# Substitutions in a minibinder against a Kribbella phosphoribosyltransferase domain

The target was a phosphoribosyltransferase domain-containing protein from Kribbella, possibly one domain of a longer chain. The site was an exposed β-strand and its flanking loops, against which a 65-residue minibinder laid its third strand.

Target sequence: MGSLYDVTPTVVVGPVSRGALVGALTAAALGVGFVEMRKNQAPATDSDRWVQRTTAPDYRDRHVVFGFRRDLVRAGDRVLLVDDWADTGATAVTARQLVEDSGAQWIGAACIVDALTDARLRHDLPLRALLNVRTL

Starting binder: EYRLEYKPTPDGYSKPILYKESGTEVLNVSLPIPPSDKPYVFRFIVDGKEYKLIVDKNGNVTLKQ

In silico complex, binder last:
């Protein structure tokens, strides 16, 4: 896991739901802390304790708020996002934004299944697969 | 009563912070700026009351209850 990147993580972030399970297991294997990334339709009620961003509203005026606890990711931290599945990359892009909002260093994203069709985004994040699903 | 501050950021978001009269921060969330003249409306609950944050194409944020 850590050998996929130049820099060793200090914190693993995993988005709810299944991403949090995979992320927690990855953090344990690396011997580092785990931070759950919240994914909800409303900001946290204790908003000042969170770093949060919301998506643009869809055609039904729905939006998603992503965030994690402000005091769990700090300047000096090196953050790896771990998720189970990547398709659009929106989760990873938002996680990078939140990590940068926190003043921490973004390392990249790792996922079990890489179904991302956007090759430039895969490179720029970067996104790396734990399992290779690109079989040609 | 709440006091609203906001700042557009270069990444296409606007960052409102909502304060109580005491100065306590009660809402801090980055909101995307709409690409057109149609504003975005975000609904949320603070202290059991529903509020709207309306973001226009210039990144200006208006608070309505």
């Amino acid at each position: 896991m850590g050998s996929l990147y130049d820099v060793t993580p200090t914190v693993v972030v995993g988005p709810v739901s299944r991403g949090a399970l995979v992320g927690a297991l990855t953090a344990a294997a690396l011997g580092v802390g785990f931070v759950e990334m919240r994914k909800n339709q409303a900001p946290a009620t204790d908003s000042d304790r969170w770093v949060q961003r919301t998506t643009a509203p869809d055609y039904r005026d729905r939006h998603v708020v992503f965030g994690f606890r402000r005091d769990l990711v700090r300047a000096g931290d090196r953050v790896l996002l771990v998720d189970d599945w990547a398709d659009t990359g929106a989760t990873a892009v938002t996680a990078r934004q939140l990590v940068e909002d926190s003043g921490a260093q973004w390392i990249g994203a790792a996922c079990i299944v890489d179904a991302l069709t956007d090759a430039r985004l895969r490179h720029d994040l970067p996104l790396r697969a734990l399992l290779n699903v690109r079989t040609l | 009563e709440y006091r609203l501050e906001y700042k557009p950021t270069p990444d296409g978001y606007s960052k409102p912070i909502l304060y109580k009269e005491s100065g306590t921060e009660v809402l801090n969330v980055s909101l995307p700026i709409p690409p057109s003249d149609k504003p975005y409306v975000f609904r949320f609950i603070v202290d059991g009351k529903e509020y709207k944050l309306i973001v226009d194409k210039n990144g200006n944020v208006t608070l309505k209850q």

All structures and binding outcomes here were computed, with no measurements behind them. Each variant was compared with its parent, the best design up to that point. Substitutions always refer to the binder.

## D11→T/N28→H/V41→T/R43→Y

D11 formed a salt bridge with target R53, and N28 made backbone hydrogen bonds to target S47 and Q52. V41 and R43 only grazed the target. With these substitutions, the binder was predicted to bind far less avidly. No reliable pose emerged. Losing the salt bridge may have mattered, but it was not tested alone.

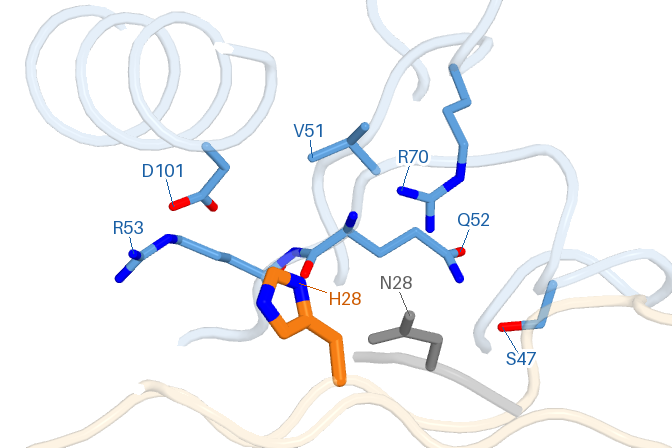
N28→H on the parent's pose near target S47 and Q52, with the old side chain gray, the new one orange and target residues blue. In every panel, a dashed line is a polar contact in that particular model; only those that persist from model to model count as bonds in the text.

## K15→R/E25→W

K15 had no stable target contact, while E25 lay against target D48. The pair was computed to reduce affinity sharply. The model could not place the binder with confidence, leaving the cause unclear.

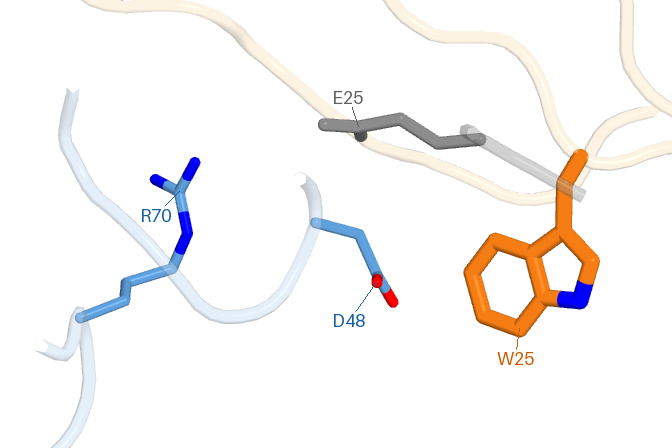
E25→W on the parent's pose, beside target D48 and R70.

## E25→W/Y40→W

Here the substitution beside target D48 was joined by one at Y40, which rested on target A56 and P57. The modelled binder engaged the target far worse than the parent did. Its pose was again uncertain. Both this and the previous variant contained W25, suggesting that it suited this parent poorly.

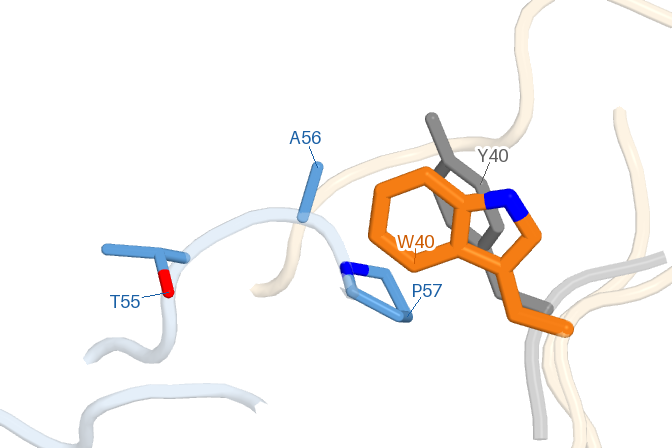
Y40→W on the parent's pose, beside target T55, A56 and P57.

## Y40→F/F42→Q

Both aromatics touched target P57, and F42 also reached target T54 and H63. Predicted binding was much worse. There was no dependable complex to inspect, but a polar glutamine would probably replace phenylalanine's broad nonpolar face poorly.

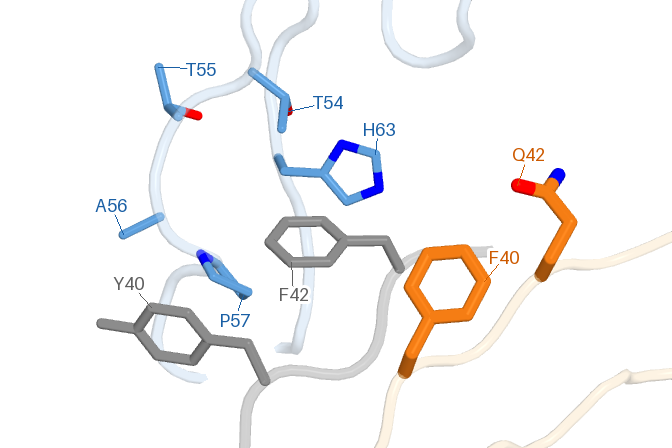
Y40→F/F42→Q on the parent's pose, around target T54, P57 and H63.

## E25→N/N28→D/S30→T/F42→I

E25 touched target D48, N28 and S30 bonded to the target backbone around Q52, and F42 covered target T54, P57 and H63. Computed binding was far weaker. No clear pose resulted, and changes to the paired strand could not be separated from the loss of the ring.

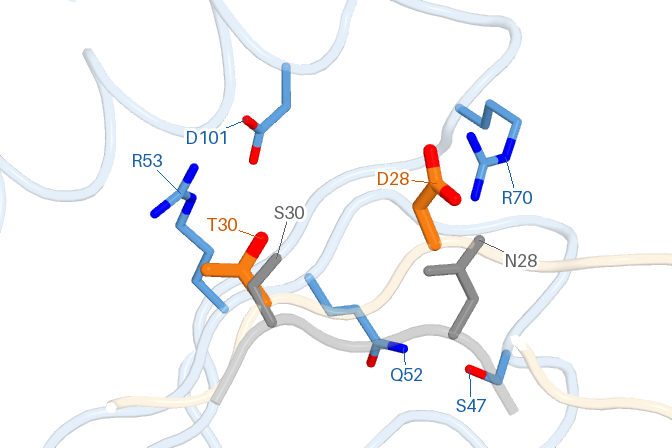
N28→D and S30→T on the parent's pose, near target Q52, R53 and D101.

## K15→R/P16→V/T24→E/Y40→W

K15, P16 and T24 had no lasting target contacts, and Y40 sat on target A56 and P57. These substitutions greatly raised predicted affinity, and the variant became the parent.

R15 hydrogen-bonded to the backbone of target D101, W40 retained the A56 and P57 contacts, and V16 and E24 made no steady contact. Binder E25 left target D48 for a salt bridge with R70. Binder N28 paired backbone to backbone with target Q52 while losing S47, binder F44 reached target V65, and binder L27 left target P43. Arginine's reach and tryptophan's larger face may have settled the interface, though neither was isolated.

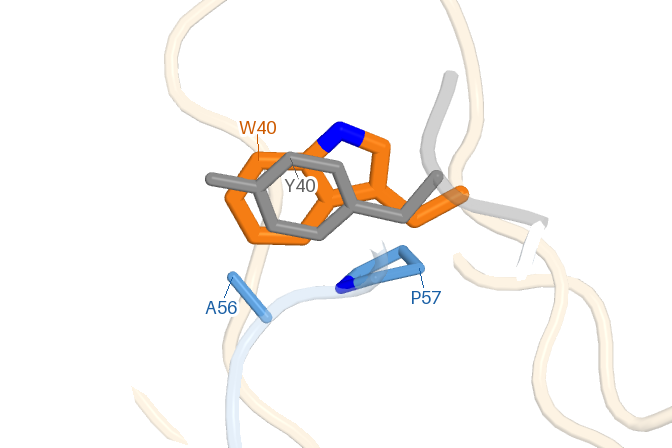
Y40→W beside target A56 and P57.

## E25→P/F42→L

E25 now paired with target R70, and F42 still spanned target T54, P57 and H63. The variant was expected to bind far less avidly. The pose shifted: P25 touched target D48 instead of R70, and L42 no longer reached target P57. The hydrogen bonds from binder R15 and N28 to target D101 and Q52 also went. Removing a charge and shrinking a ring plausibly loosened both ends of the interface.

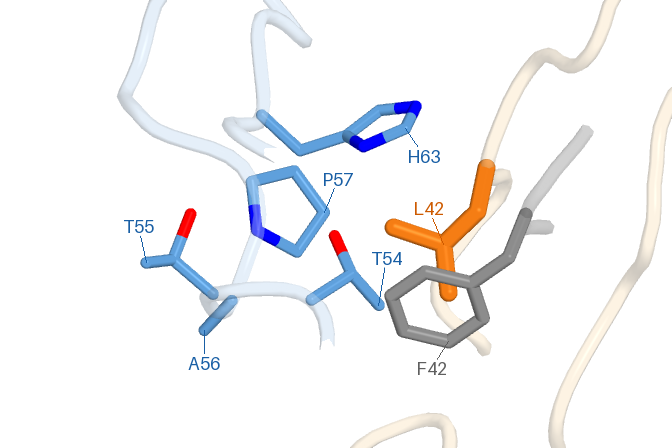
F42→L near target T54, P57 and H63.

## E25→Q/V26→I/W40→Y/F42→H

E25 held the salt bridge to target R70, V26 brushed target S47 and D48, and W40 and F42 flanked target P57. The set caused a large drop in computed affinity. No trustworthy pose was found. The lost charge and the smaller or more polar rings were all possible causes.

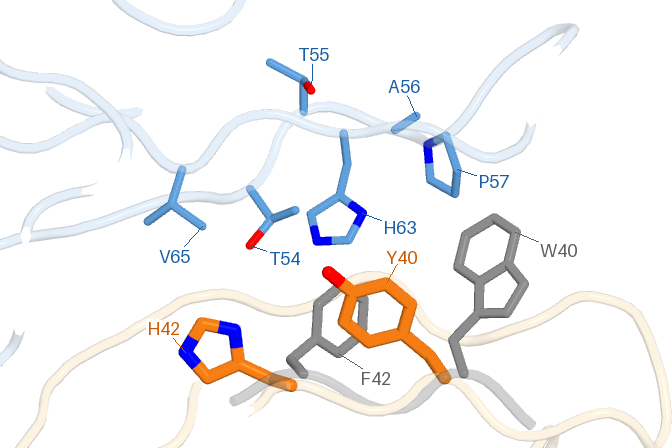
W40→Y/F42→H around target A56, P57 and H63.

## V29→T/E50→D

V29 lay against target Q52 and R53, while E50 skimmed target P43. The target was predicted to be engaged far worse than by the parent. T29 hydrogen-bonded to target T54 and D50 had no stable contact, but the binder shifted. Binder R15 lost target D101 and approached the like-charged R53, and binder E25 lost its salt bridge. The new hydrogen bond apparently did not repay this rearrangement.

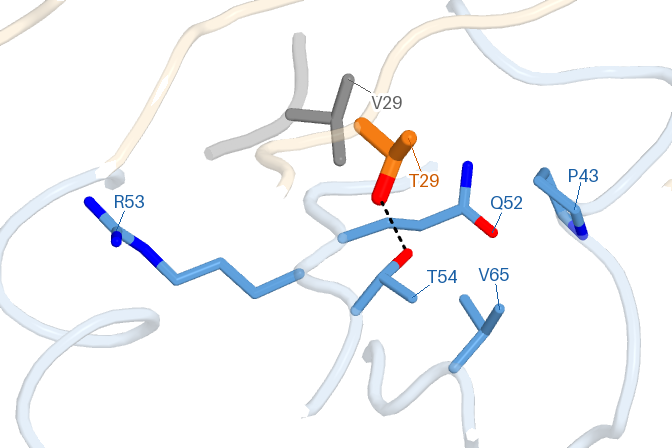
V29→T near target Q52, R53 and T54.

## R15→Y/W40→V

R15 bonded to the backbone of target D101, and W40 covered target A56 and P57. Predicted binding was about the same, and the parent was kept. The pose was different, however, with V40 on target A24 and Y15 without a steady partner. The tie therefore did not show that the old residues were dispensable at the original site.

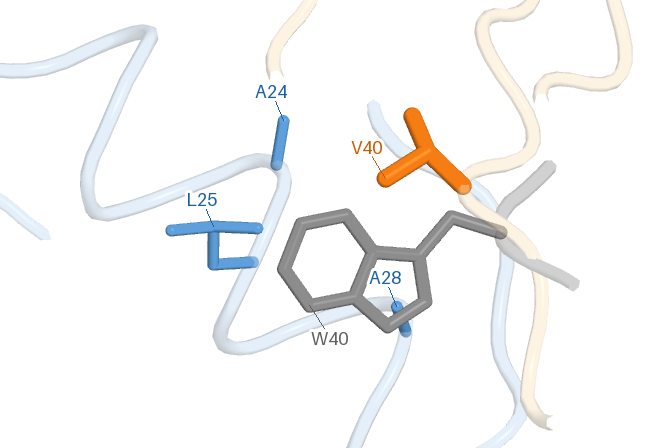
W40→V near target A24, L25 and A28, with the parent laid onto the variant's pose.

## V26→A/F42→M

V26 lightly touched target S47 and D48, and F42 lay across target T54, P57 and H63. Computed binding was much weaker, with no well-defined pose. Flexible methionine may have been a poor substitute for a flat ring, and alanine, which favors strands less than valine, may also have contributed.

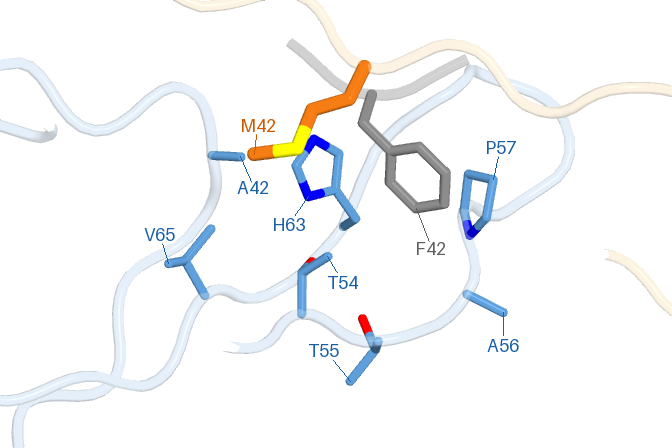
F42→M on the parent's pose, among target T54, P57 and H63.

## P32→I/F42→I/F44→K/I45→K

P32 rested on target T54 to A56, F42 and F44 shared target H63, and I45 lay along target P43 to T45. The substitutions lowered predicted affinity steeply. The binder could not be placed reliably, perhaps because charged lysines had replaced nonpolar packing residues.

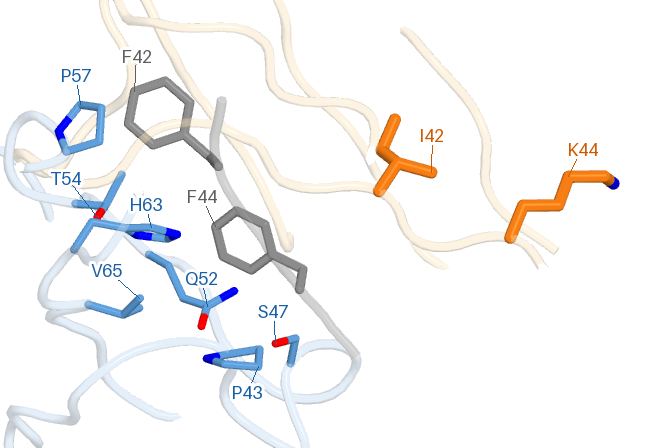
F42→I and F44→K on the parent's pose, near target T54, H63 and V65.

## S30→W/P32→I/R43→W/E50→Y

S30 paired with the backbone of target Q52 and T54, and P32 touched target T54 to A56. R43 contacted target P43 and H63, while E50 grazed P43. The modelled binder bound far less avidly. W30 kept the strand pairing and reached target D101, I32 lost target T55, W43 lost target P43, and Y50 made no stable contact. Binder Y13 gained target Q97, but the bonds from binder R15 and N28 disappeared. The bulky W30 may have displaced R15 from target D101.

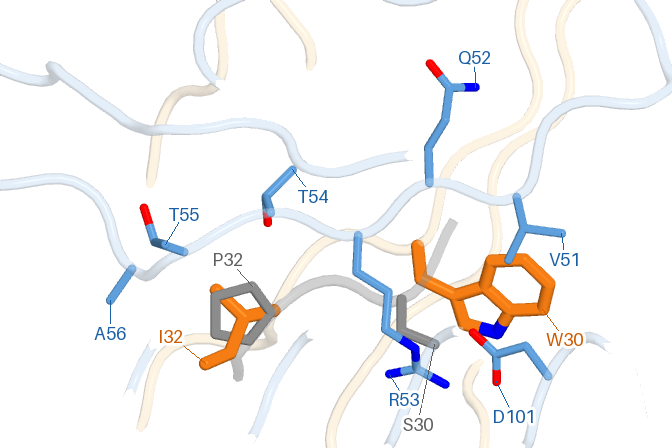
S30→W and P32→I near target R53, T54, A56 and D101.

## V26→A/F42→E

V26 sat at the fringe of target S47 and D48, and F42 on target T54, P57 and H63. This pair was strongly affinity-reducing in the prediction, and no credible pose formed. Burying a carboxylate there would probably be costly, though V26→A, shared with the methionine variant, could also have been responsible.

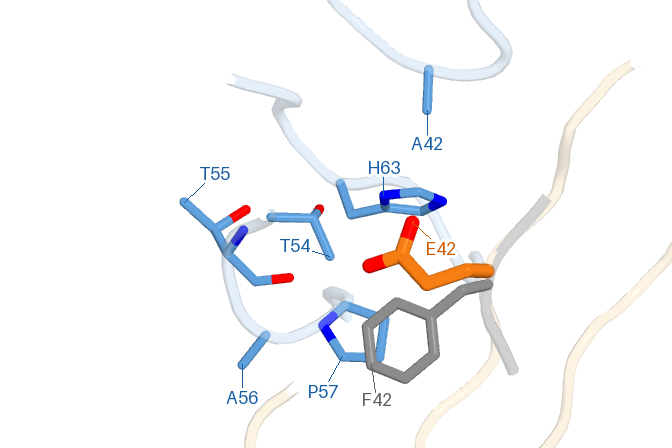
F42→E on the parent's pose, among target T54, P57 and H63.

## Y13→D/E25→W

Y13 leaned on target R53, and E25 formed the salt bridge with target R70. The modelled binder engaged the target better than the parent did, and both substitutions were carried forward.

D13 formed a salt bridge with target R53. W25 packed against target D48, W50, V51 and R70, with a backbone hydrogen bond to R70. Binder D11, V26 and S30 gained hydrogen bonds to target Q97, D48 and D101, respectively. Charge pairing and the broad indole surface both plausibly helped. W25 had appeared in two much weaker variants of the starting design, so its value seemed to depend on the accompanying residues.

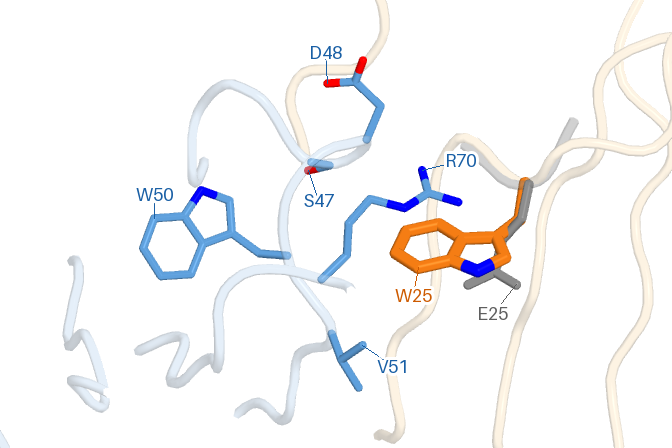
E25→W among target D48, W50, V51 and R70.

## L27→F/R43→E/F44→L/I45→M

L27 only brushed the target. R43 bonded to target A42 and H63, F44 covered target T54, H63 and V65, and I45 ran along target P43 to S47. The variant was predicted to bind much worse. Its pose was unresolved, and reversing a charge while reshaping the packing of the fourth strand may have been too disruptive.

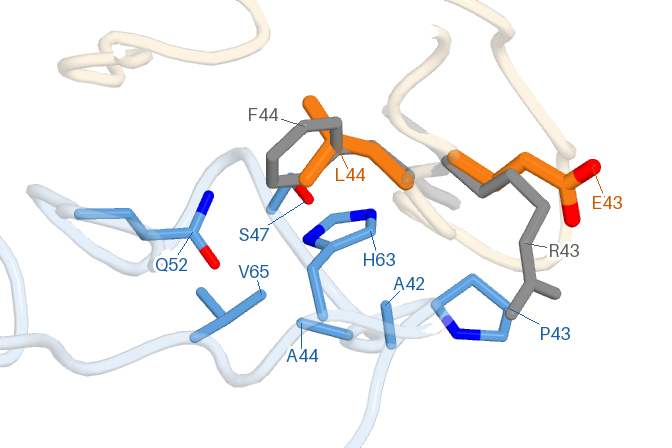
R43→E and F44→L on the parent's pose, near target A42, H63 and V65.

## D11→E/L27→A

D11 formed a salt bridge with target R53 and a hydrogen bond with target Q97, while L27 skimmed target S47 and Q52. Computed binding was far weaker, and no firm pose was obtained. Glutamate kept the charge, so its extra length, or the loss of leucine's support within the binder, may have been the cause.

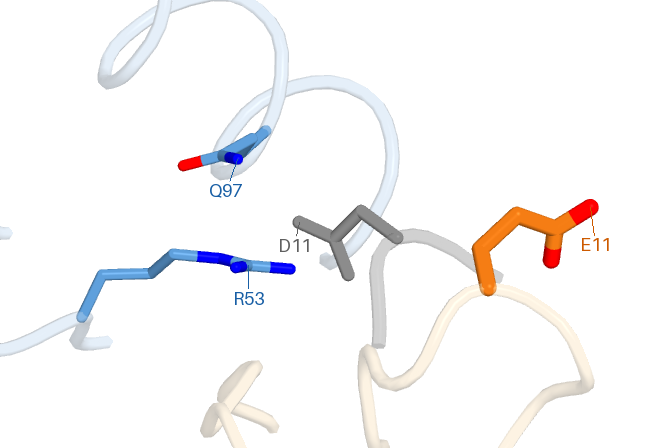
D11→E on the parent's pose, beside target R53 and Q97.

## The final design and what the target favored

The best design carried Y13→D/K15→R/P16→V/T24→E/E25→W/Y40→W. It had a confidently modelled interface and was predicted to bind far better than the start.

Final binder: EYRLEYKPTPDGDSRVILYKESGEWVLNVSLPIPPSDKPWVFRFIVDGKEYKLIVDKNGNVTLKQ

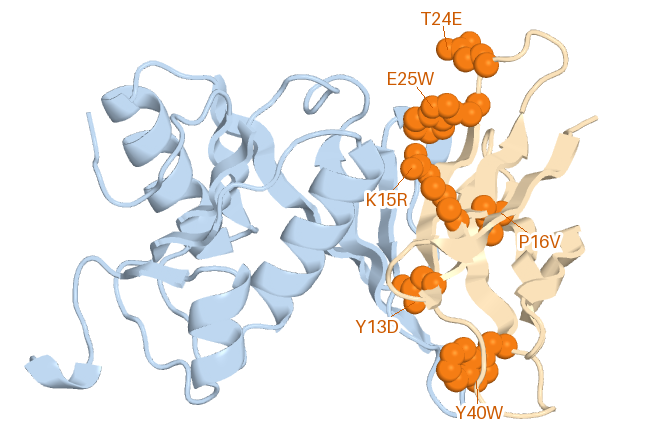
The final complex, with the target pale blue, the binder pale orange and side chains that differ from the start as orange spheres.

The predictions favored backbone pairing of binder V26, N28 and S30 with target D48, Q52 and T54, supported by compact packing from binder V29 and P32. Beside this strand, they favored short acidic side chains at binder positions 11 and 13 facing target R53, and arginine at 15 reaching target D101. In that setting, tryptophan at 25 suited the patch around target W50 and R70.

On the fourth strand, the predictions favored aromatics at binder positions 40, 42 and 44 over target A56, P57, H63 and V65, with binder R43 and I45 along the loop around target P43. Every variant that replaced F42 was predicted to bind far worse, although each carried other substitutions too. The predictions argued against smaller or charged residues at 42 and 44, bulk at 30, and altering D11, with the same caution that no substitution was tested alone.